Side-chain replacements in a minibinder against a bacterial histidine kinase

The target is a bacterial histidine kinase, possibly a single domain of it.

Target sequence: MSKKIFTTQEVAQLLSCDLTTVIKWVNAGKLNAYKTPGGHRRIEKHDLVKFISQYDMPMPEKLREVNRVLIVDDDPLFVEMAAAILGKVENISIDSAKEGFEAGEKVISFRPHVVILDMKLPGIDGFEVCRRIKDREETAGVKVIAVTAYGTPDDKKRILECGADHYFQKPVKAEQLLNTVQKLLP

Starting binder, 70 residues: MRPLSPEEEREVAALRREFYAFARENLPPGARPEAEEYFEMLYEAFRGDFPRFLRMYRELARRFRERYRR

Folding the sequences together gives this model.
Amino acid sequence: MSKKIFTTQEVAQLLSCDLTTVIKWVNAGKLNAYKTPGGHRRIEKHDLVKFISQYDMPMPEKLREVNRVLIVDDDPLFVEMAAAILGKVENISIDSAKEGFEAGEKVISFRPHVVILDMKLPGIDGFEVCRRIKDREETAGVKVIAVTAYGTPDDKKRILECGADHYFQKPVKAEQLLNTVQKLLP
Amino acid sequence: MRPLSPEEEREVAALRREFYAFARENLPPGARPEAEEYFEMLYEAFRGDFPRFLRMYRELARRFRERYRR
Repeated sequence: MSKKIFTTQEVAQLLSCDLTTVIKWVNAGKLNAYKTPGGHRRIEKHDLVKFISQYDMPMPEKLREVNRVLIVDDDPLFVEMAAAILGKVENISIDSAKEGFEAGEKVISFRPHVVILDMKLPGIDGFEVCRRIKDREETAGVKVIAVTAYGTPDDKKRILECGADHYFQKPVKAEQLLNTVQKLLP
Repeated sequence: MRPLSPEEEREVAALRREFYAFARENLPPGARPEAEEYFEMLYEAFRGDFPRFLRMYRELARRFRERYRR
């Protein structure tokens, strides 16, 4: 649900009200909208959220969705840096795991959209974590960014063969991490 | 992200110069870009929280000093 622009019909569906009610709000200036060259009304998400809040309406679940990122790494310096960088993105929730078993548990409980996965973990290795994520129908849609301190050509091939959606060698530039996570988020 | 004060900017610049000089003088050529990139990642992560930047910088510096001790 990264949809940022809505039609009046979509707003009516979100708020469980008649289309004519939404049109009345737009015409009265209560809900900001703009018209396309074809005459169709468009409502930006931030204006819709502001309107809902201003009139003390319940916030629809689809508009409350946050993007979830799980950082799986036993290096606390990397985890803190990555979390701080990603935390600057609006509507993002971040959790972490220090090893493969905890990672597997949190993929189920936290339901991340993106996992940043160190391939060299204590316990269950990162290749197995990645494969388990991609092999299960319930989690196969989770995007995996593999991260490693060592990047031989064979490592890169193995990483991509386990189903990872992207690959970085540590350290990761902040801009590259942000851009890749944002590209992979829904 | 909030801007650093002029004093904080001077401190970051001094730490950057010191850390980059350390890397140049003490690390093998392949490790120098790695160290520099870690500093910049740390700076980007914590430039809005200068006390936390300092704490994390000390850990970063300690890591590289110990890894390549002479």

All structures and effects on binding described here come from computation, not from experiment.

The first design carries E44→Y/L60→R, and its predicted binding is much weaker than that of the starting binder. Originally, E44 in the binder's second helix lies against target A174 and makes a backbone hydrogen bond to target K88, while L60 in the third helix rests on target L77. The new design cannot be placed reliably on the target. A charge in place of a hydrophobic contact may be costly, but so may the bulky tyrosine. Neither replacement is kept.

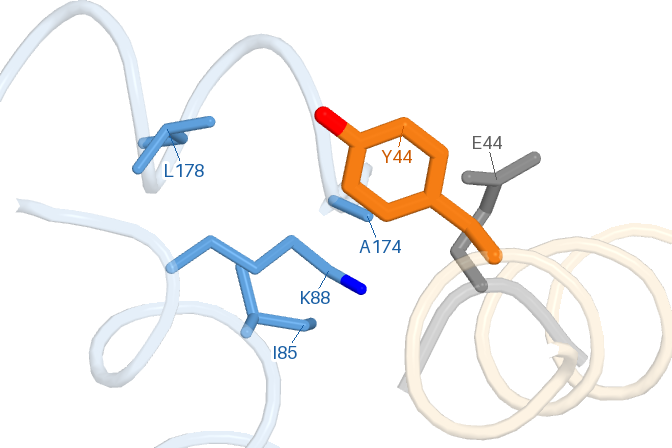
E44→Y near target I85, K88, A174 and L178, with the old side chain in gray, the new one in orange and target residues in blue. Each close-up shows one of several predicted models, with close polar atoms joined by dashes; the text goes by what most predictions agree on, which may be fewer bonds.

The next design, E37→G/Y38→E, is superior to the starting binder by the score. In the second helix, E37 had rested on target P171, and Y38 on target M81 and P171. Both new residues only graze these partners, but binder M41 gains a contact with target A82. Removing bulk may let the helix settle more favorably, although this design cannot show which replacement is responsible. It becomes the best design so far.

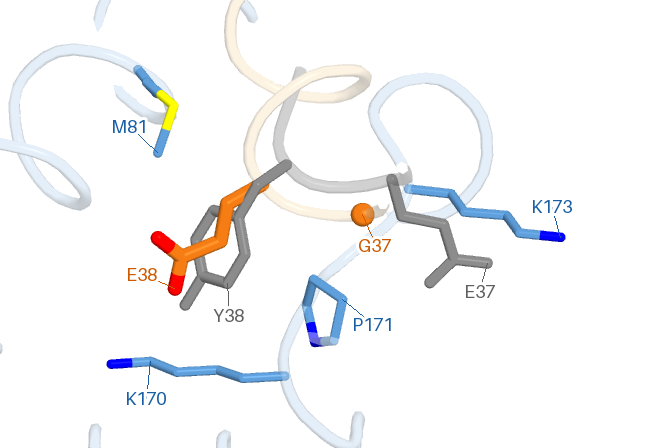
E37→G/Y38→E with target M81, K170, P171 and K173.

F46→L, made on that design, is predicted to be harmful. The ring of F46, late in the second helix, covers target E80, M81 and A84, whereas leucine just brushes A84. Binder R52 gains packing against target E80, evidently without making up the loss. Hydrophobic character alone seems insufficient here, probably because the patch needs the reach of the ring, and F46 stays.

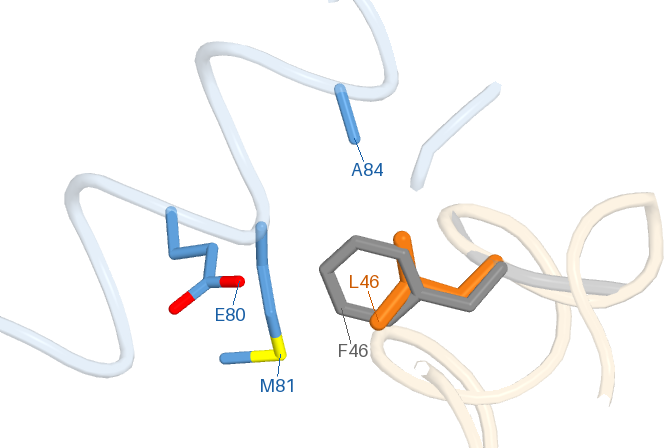
F46→L beside target E80, M81 and A84.

With G37→F, predicted binding is much weaker than for the best design so far. Glycine makes only slight contact with target P171, and the phenylalanine design has no dependable bound arrangement. Aromatic rings often stack well on proline, but the helix may pass too close to this target loop to admit one. Glycine is retained.

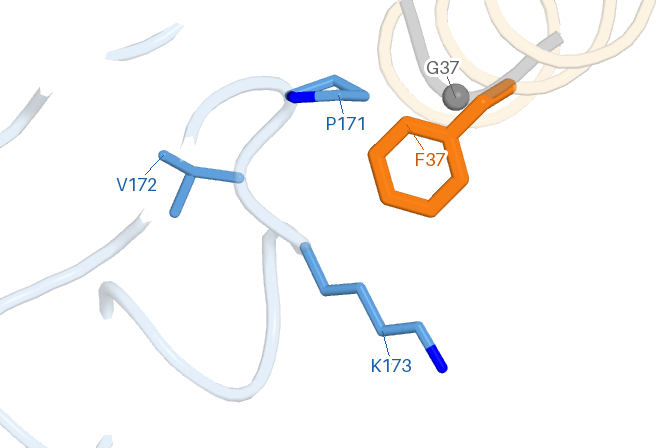
G37→F next to target P171, V172 and K173.

The design with M41→S/A45→V is far inferior by the score. Binder M41 reaches from the second helix into a hydrophobic patch formed by target F78, M81, A82, I85 and V172, while serine only skims M81, P171 and V172. Valine at 45 keeps alanine's contacts with target M81 and I85. Elsewhere, binder L42 leaves target M81 and binder E44 leaves target A174, although binder R52 gains packing on target E80. The emptied patch is the likeliest cause, but the larger valine may contribute. Both replacements are dropped.

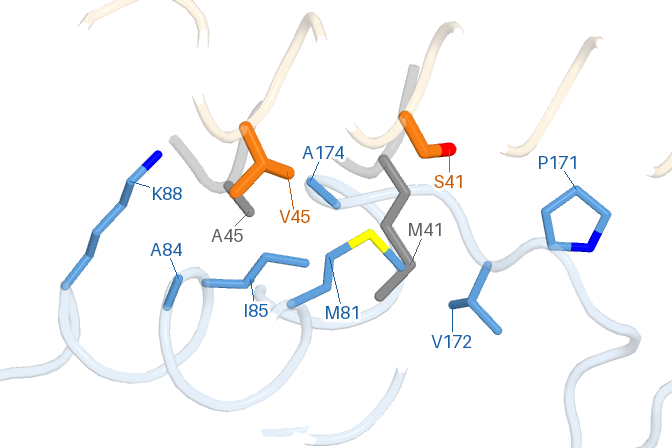
M41→S/A45→V among target M81, A84, I85, K88, P171, V172 and A174.

R55→H/R63→Y, both in the third helix, is predicted to be very harmful. Position 55 has no stable contact with the target as either residue. R63 forms a salt bridge with target D75 and lies against target L77, and the uncharged tyrosine preserves only the L77 contact. Binder F46 also loses target E80, and binder M56 loses target L77. The broken salt bridge plausibly loosens this side of the interface, though the histidine cannot be excluded as a cause. Both arginines stay.

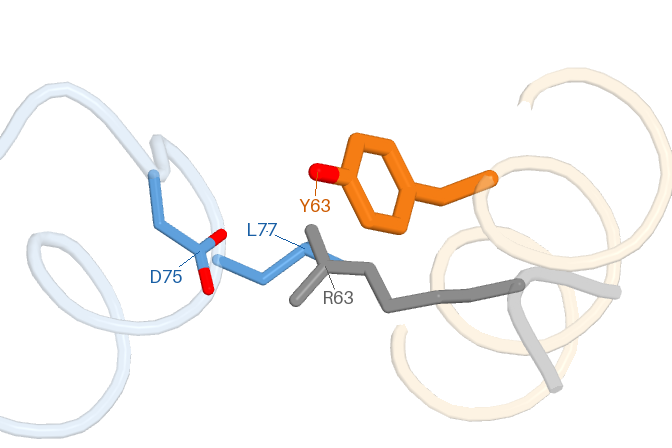
R63→Y with target D75 and L77.

For M41→I/F46→N, predicted binding is much weaker, and the pair is discarded. The contacts of M41 with the hydrophobic patch and of F46 with target E80, M81 and A84 give way to a model with no reliable placement. Isoleucine is shorter than methionine and branches near the backbone, while asparagine is small and polar, so either could fit poorly.

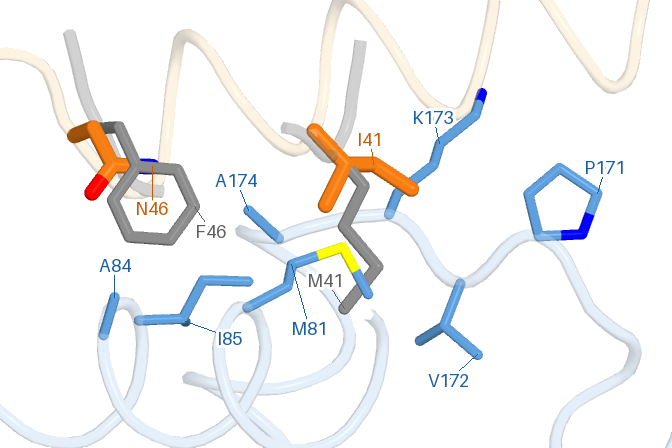
M41→I/F46→N with target M81, A84, I85, P171, V172, K173 and A174.

M41→H/R55→H also yields a design far inferior by the score, and it is set aside. Its position on the target is too uncertain for contacts to be read. Since R55 had no lasting target contact, suspicion falls on position 41, where a rigid, polar ring replaces a flexible, nonpolar chain. However, neither histidine is tested alone.

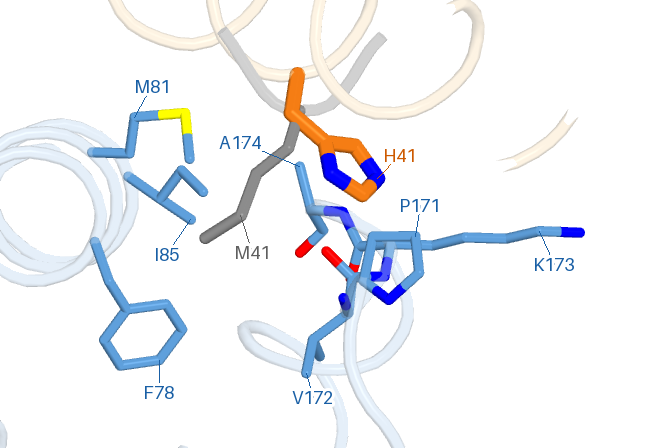
M41→H with target F78, M81, I85, P171, V172, K173 and A174.

E44→Q is predicted to be harmless, leaving the best design so far in place. Glutamine has nearly the shape of glutamate and keeps both the packing on target A174 and the backbone hydrogen bond to target K88. The negative charge at 44 therefore appears dispensable.

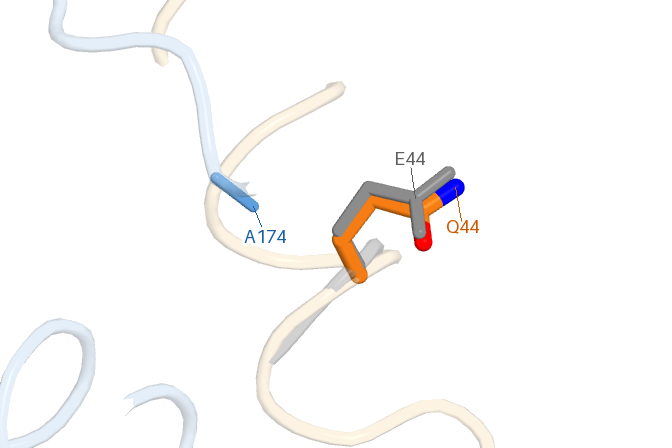
E44→Q beside target A174.

Predicted binding is essentially unchanged by P33→L. Proline and leucine alike make only marginal contact with target P171, so this position in the second helix seems to lie at the fringe of the interface, where added hydrophobic surface has little to cover. The replacement is not carried forward.

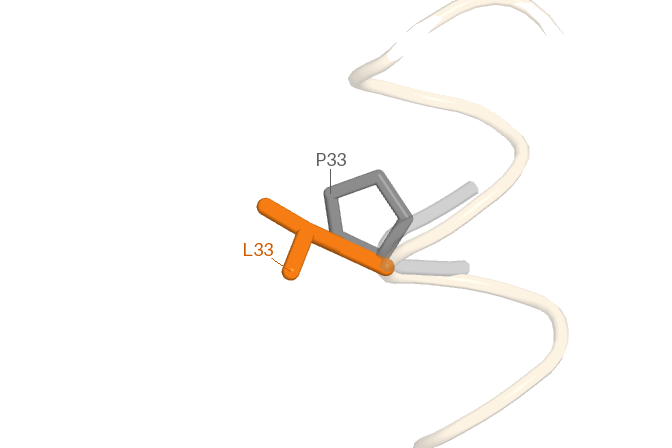
P33→L, with no target residue near enough to be drawn.

The design with E44→S is about level with the best design so far by the score. The short serine gives up the contact with target A174 but retains the backbone hydrogen bond to target K88. Packing on A174 thus seems to add little, and E44 remains.

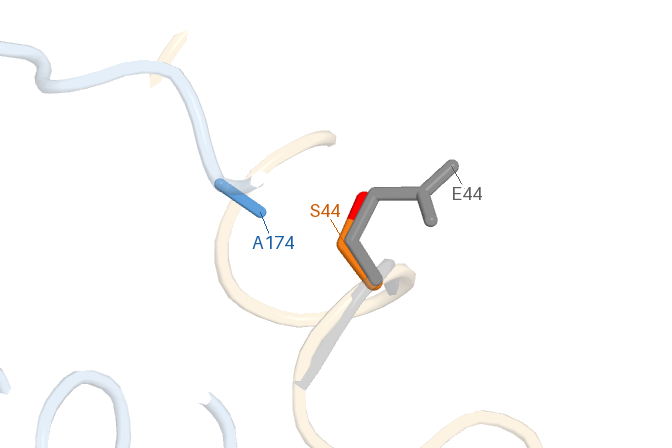
E44→S beside target A174.

E44→P is predicted to be very harmful and is not kept. Proline still lies against target A174, and binder R52 gains packing on target E80, but the backbone hydrogen bond to target K88 disappears. Proline tends to distort a helix. Given the tolerance for glutamine and serine, backbone geometry probably matters more here than side-chain contacts.

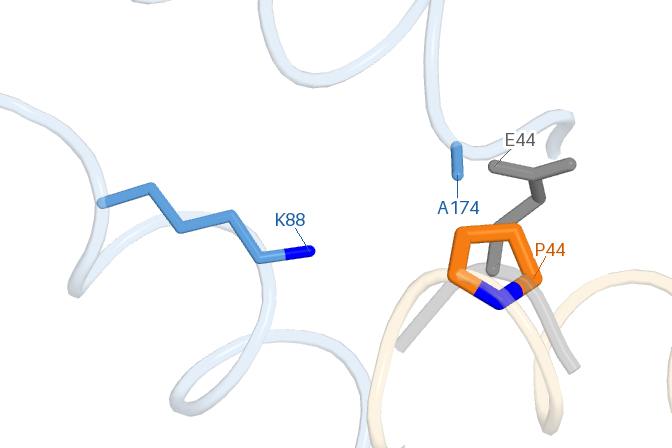
E44→P with target K88 and A174.

R55→K leaves predicted binding about the same. Neither residue holds a persistent contact with the target, and both are long and positively charged, so the exchange alters little. The best design so far keeps its arginine.

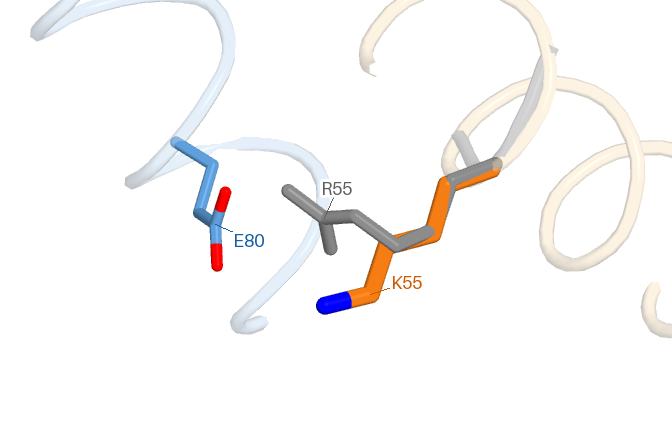
R55→K near target E80.

With G37→R, the design is far inferior by the score, and glycine again stays. Arginine packs against target P171, which glycine scarcely reaches, but binder M41 loses target A82. Together with the phenylalanine result, this suggests that a large side chain at 37 props the helix away from the target. A new contact at the edge can apparently cost a better one at the center.

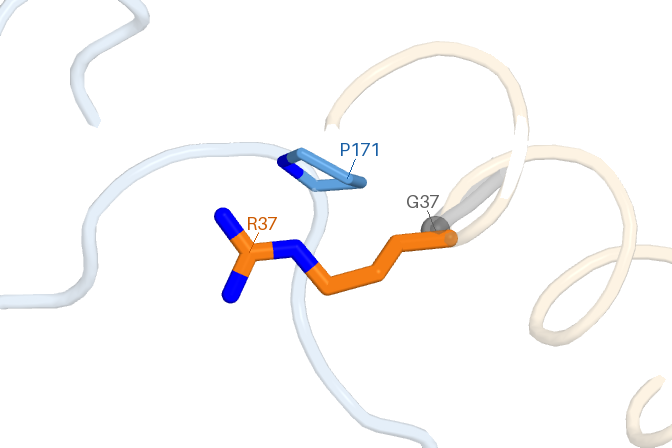
G37→R beside target P171.

E38→Y restores the starting residue and is predicted to be helpful. Glutamate hardly meets target M81 and P171, whereas the tyrosine ring lies against both, a natural match for these nonpolar side chains. This becomes the best design so far. It differs from the starting binder only by E37→G, so the earlier gain from E37→G/Y38→E can be assigned to the glycine, with the loss of tyrosine working against it.

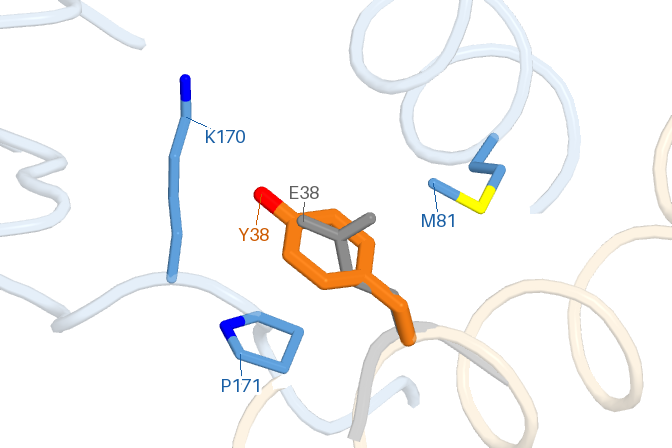
E38→Y with target M81, K170 and P171.

When A45→E is added to that design, predicted binding is much weaker. Alanine fits against target M81 and I85. Glutamate keeps I85 and forms a salt bridge with target K88, but loses M81. Binder M41 also loses target F78, and binder E44 loses both its hydrogen bond to target K88 and its contact with target A174. A larger, charged residue probably disrupts the close approach of the helix by more than the salt bridge repays, so A45 is retained.

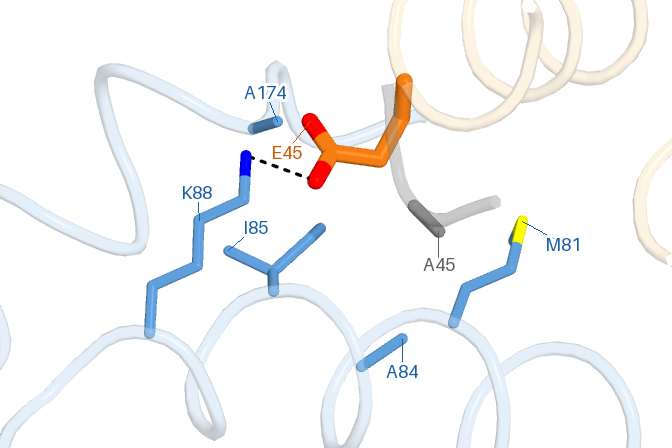
A45→E among target M81, A84, I85, K88 and A174.

L42→A gives a design superior by the score to the best design so far, and it is kept. L42 in the second helix packs against target M81, which alanine only grazes. The gains appear in the binder's third helix, where R55 forms a salt bridge with target E80, M56 reaches target M81, and E59 rests on target L77. The smaller side chain probably makes room for this helix to move closer.

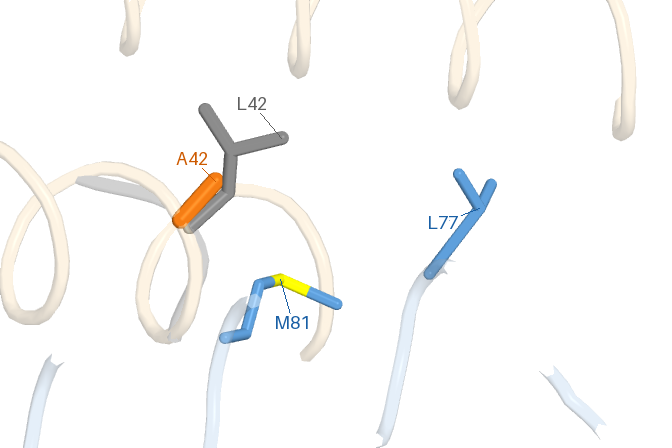
L42→A with target L77 and M81.

The best design overall carries E37→G/L42→A. Its predicted binding is much stronger than that of the starting binder, and its interface is modelled with confidence.

Final sequence: MRPLSPEEEREVAALRREFYAFARENLPPGARPEAEGYFEMAYEAFRGDFPRFLRMYRELARRFRERYRR

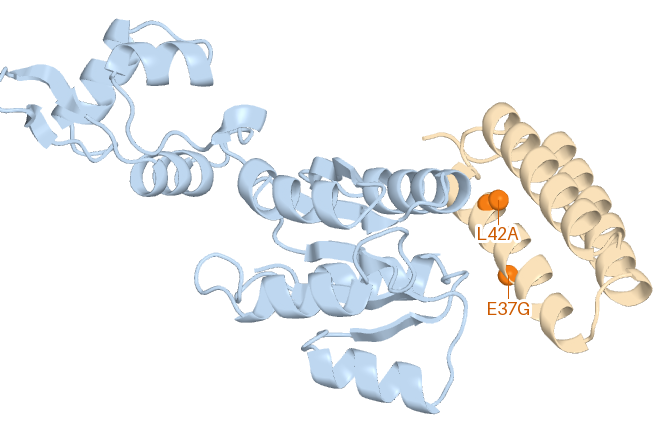
The final complex, with the target in pale blue, the binder in pale orange and side chains that differ from the start as orange spheres.

Against this target, the predictions favor close hydrophobic packing around its M81. The binder's M41 supplies a long, flexible, nonpolar chain to target F78, M81, A82, I85, P171 and V172, and every design that replaces it fares far worse, though always with a second replacement present. Aromatic rings are preferred on either side, with binder Y38 on target M81 and P171, and binder F46 on target E80, M81 and A84. Small residues at binder positions 37, 42 and 45 appear to let the helices approach, and in the final model A45 makes the backbone hydrogen bond to target K88.

On the third helix, the favored design covers target L77 and M81 with M56, E59 and L60, and pairs positive charges with the target's acidic residues, R52 and R55 with E80 and R63 with D75. These roles rest mainly on modelled contacts rather than on single replacements. Binder position 33 tolerates leucine, and 44 tolerates glutamine or serine. The predictions argue against large side chains at 37, glutamate at 38 or 45, proline at 44 and loss of the ring at 46, even where such a replacement brings a new contact or salt bridge.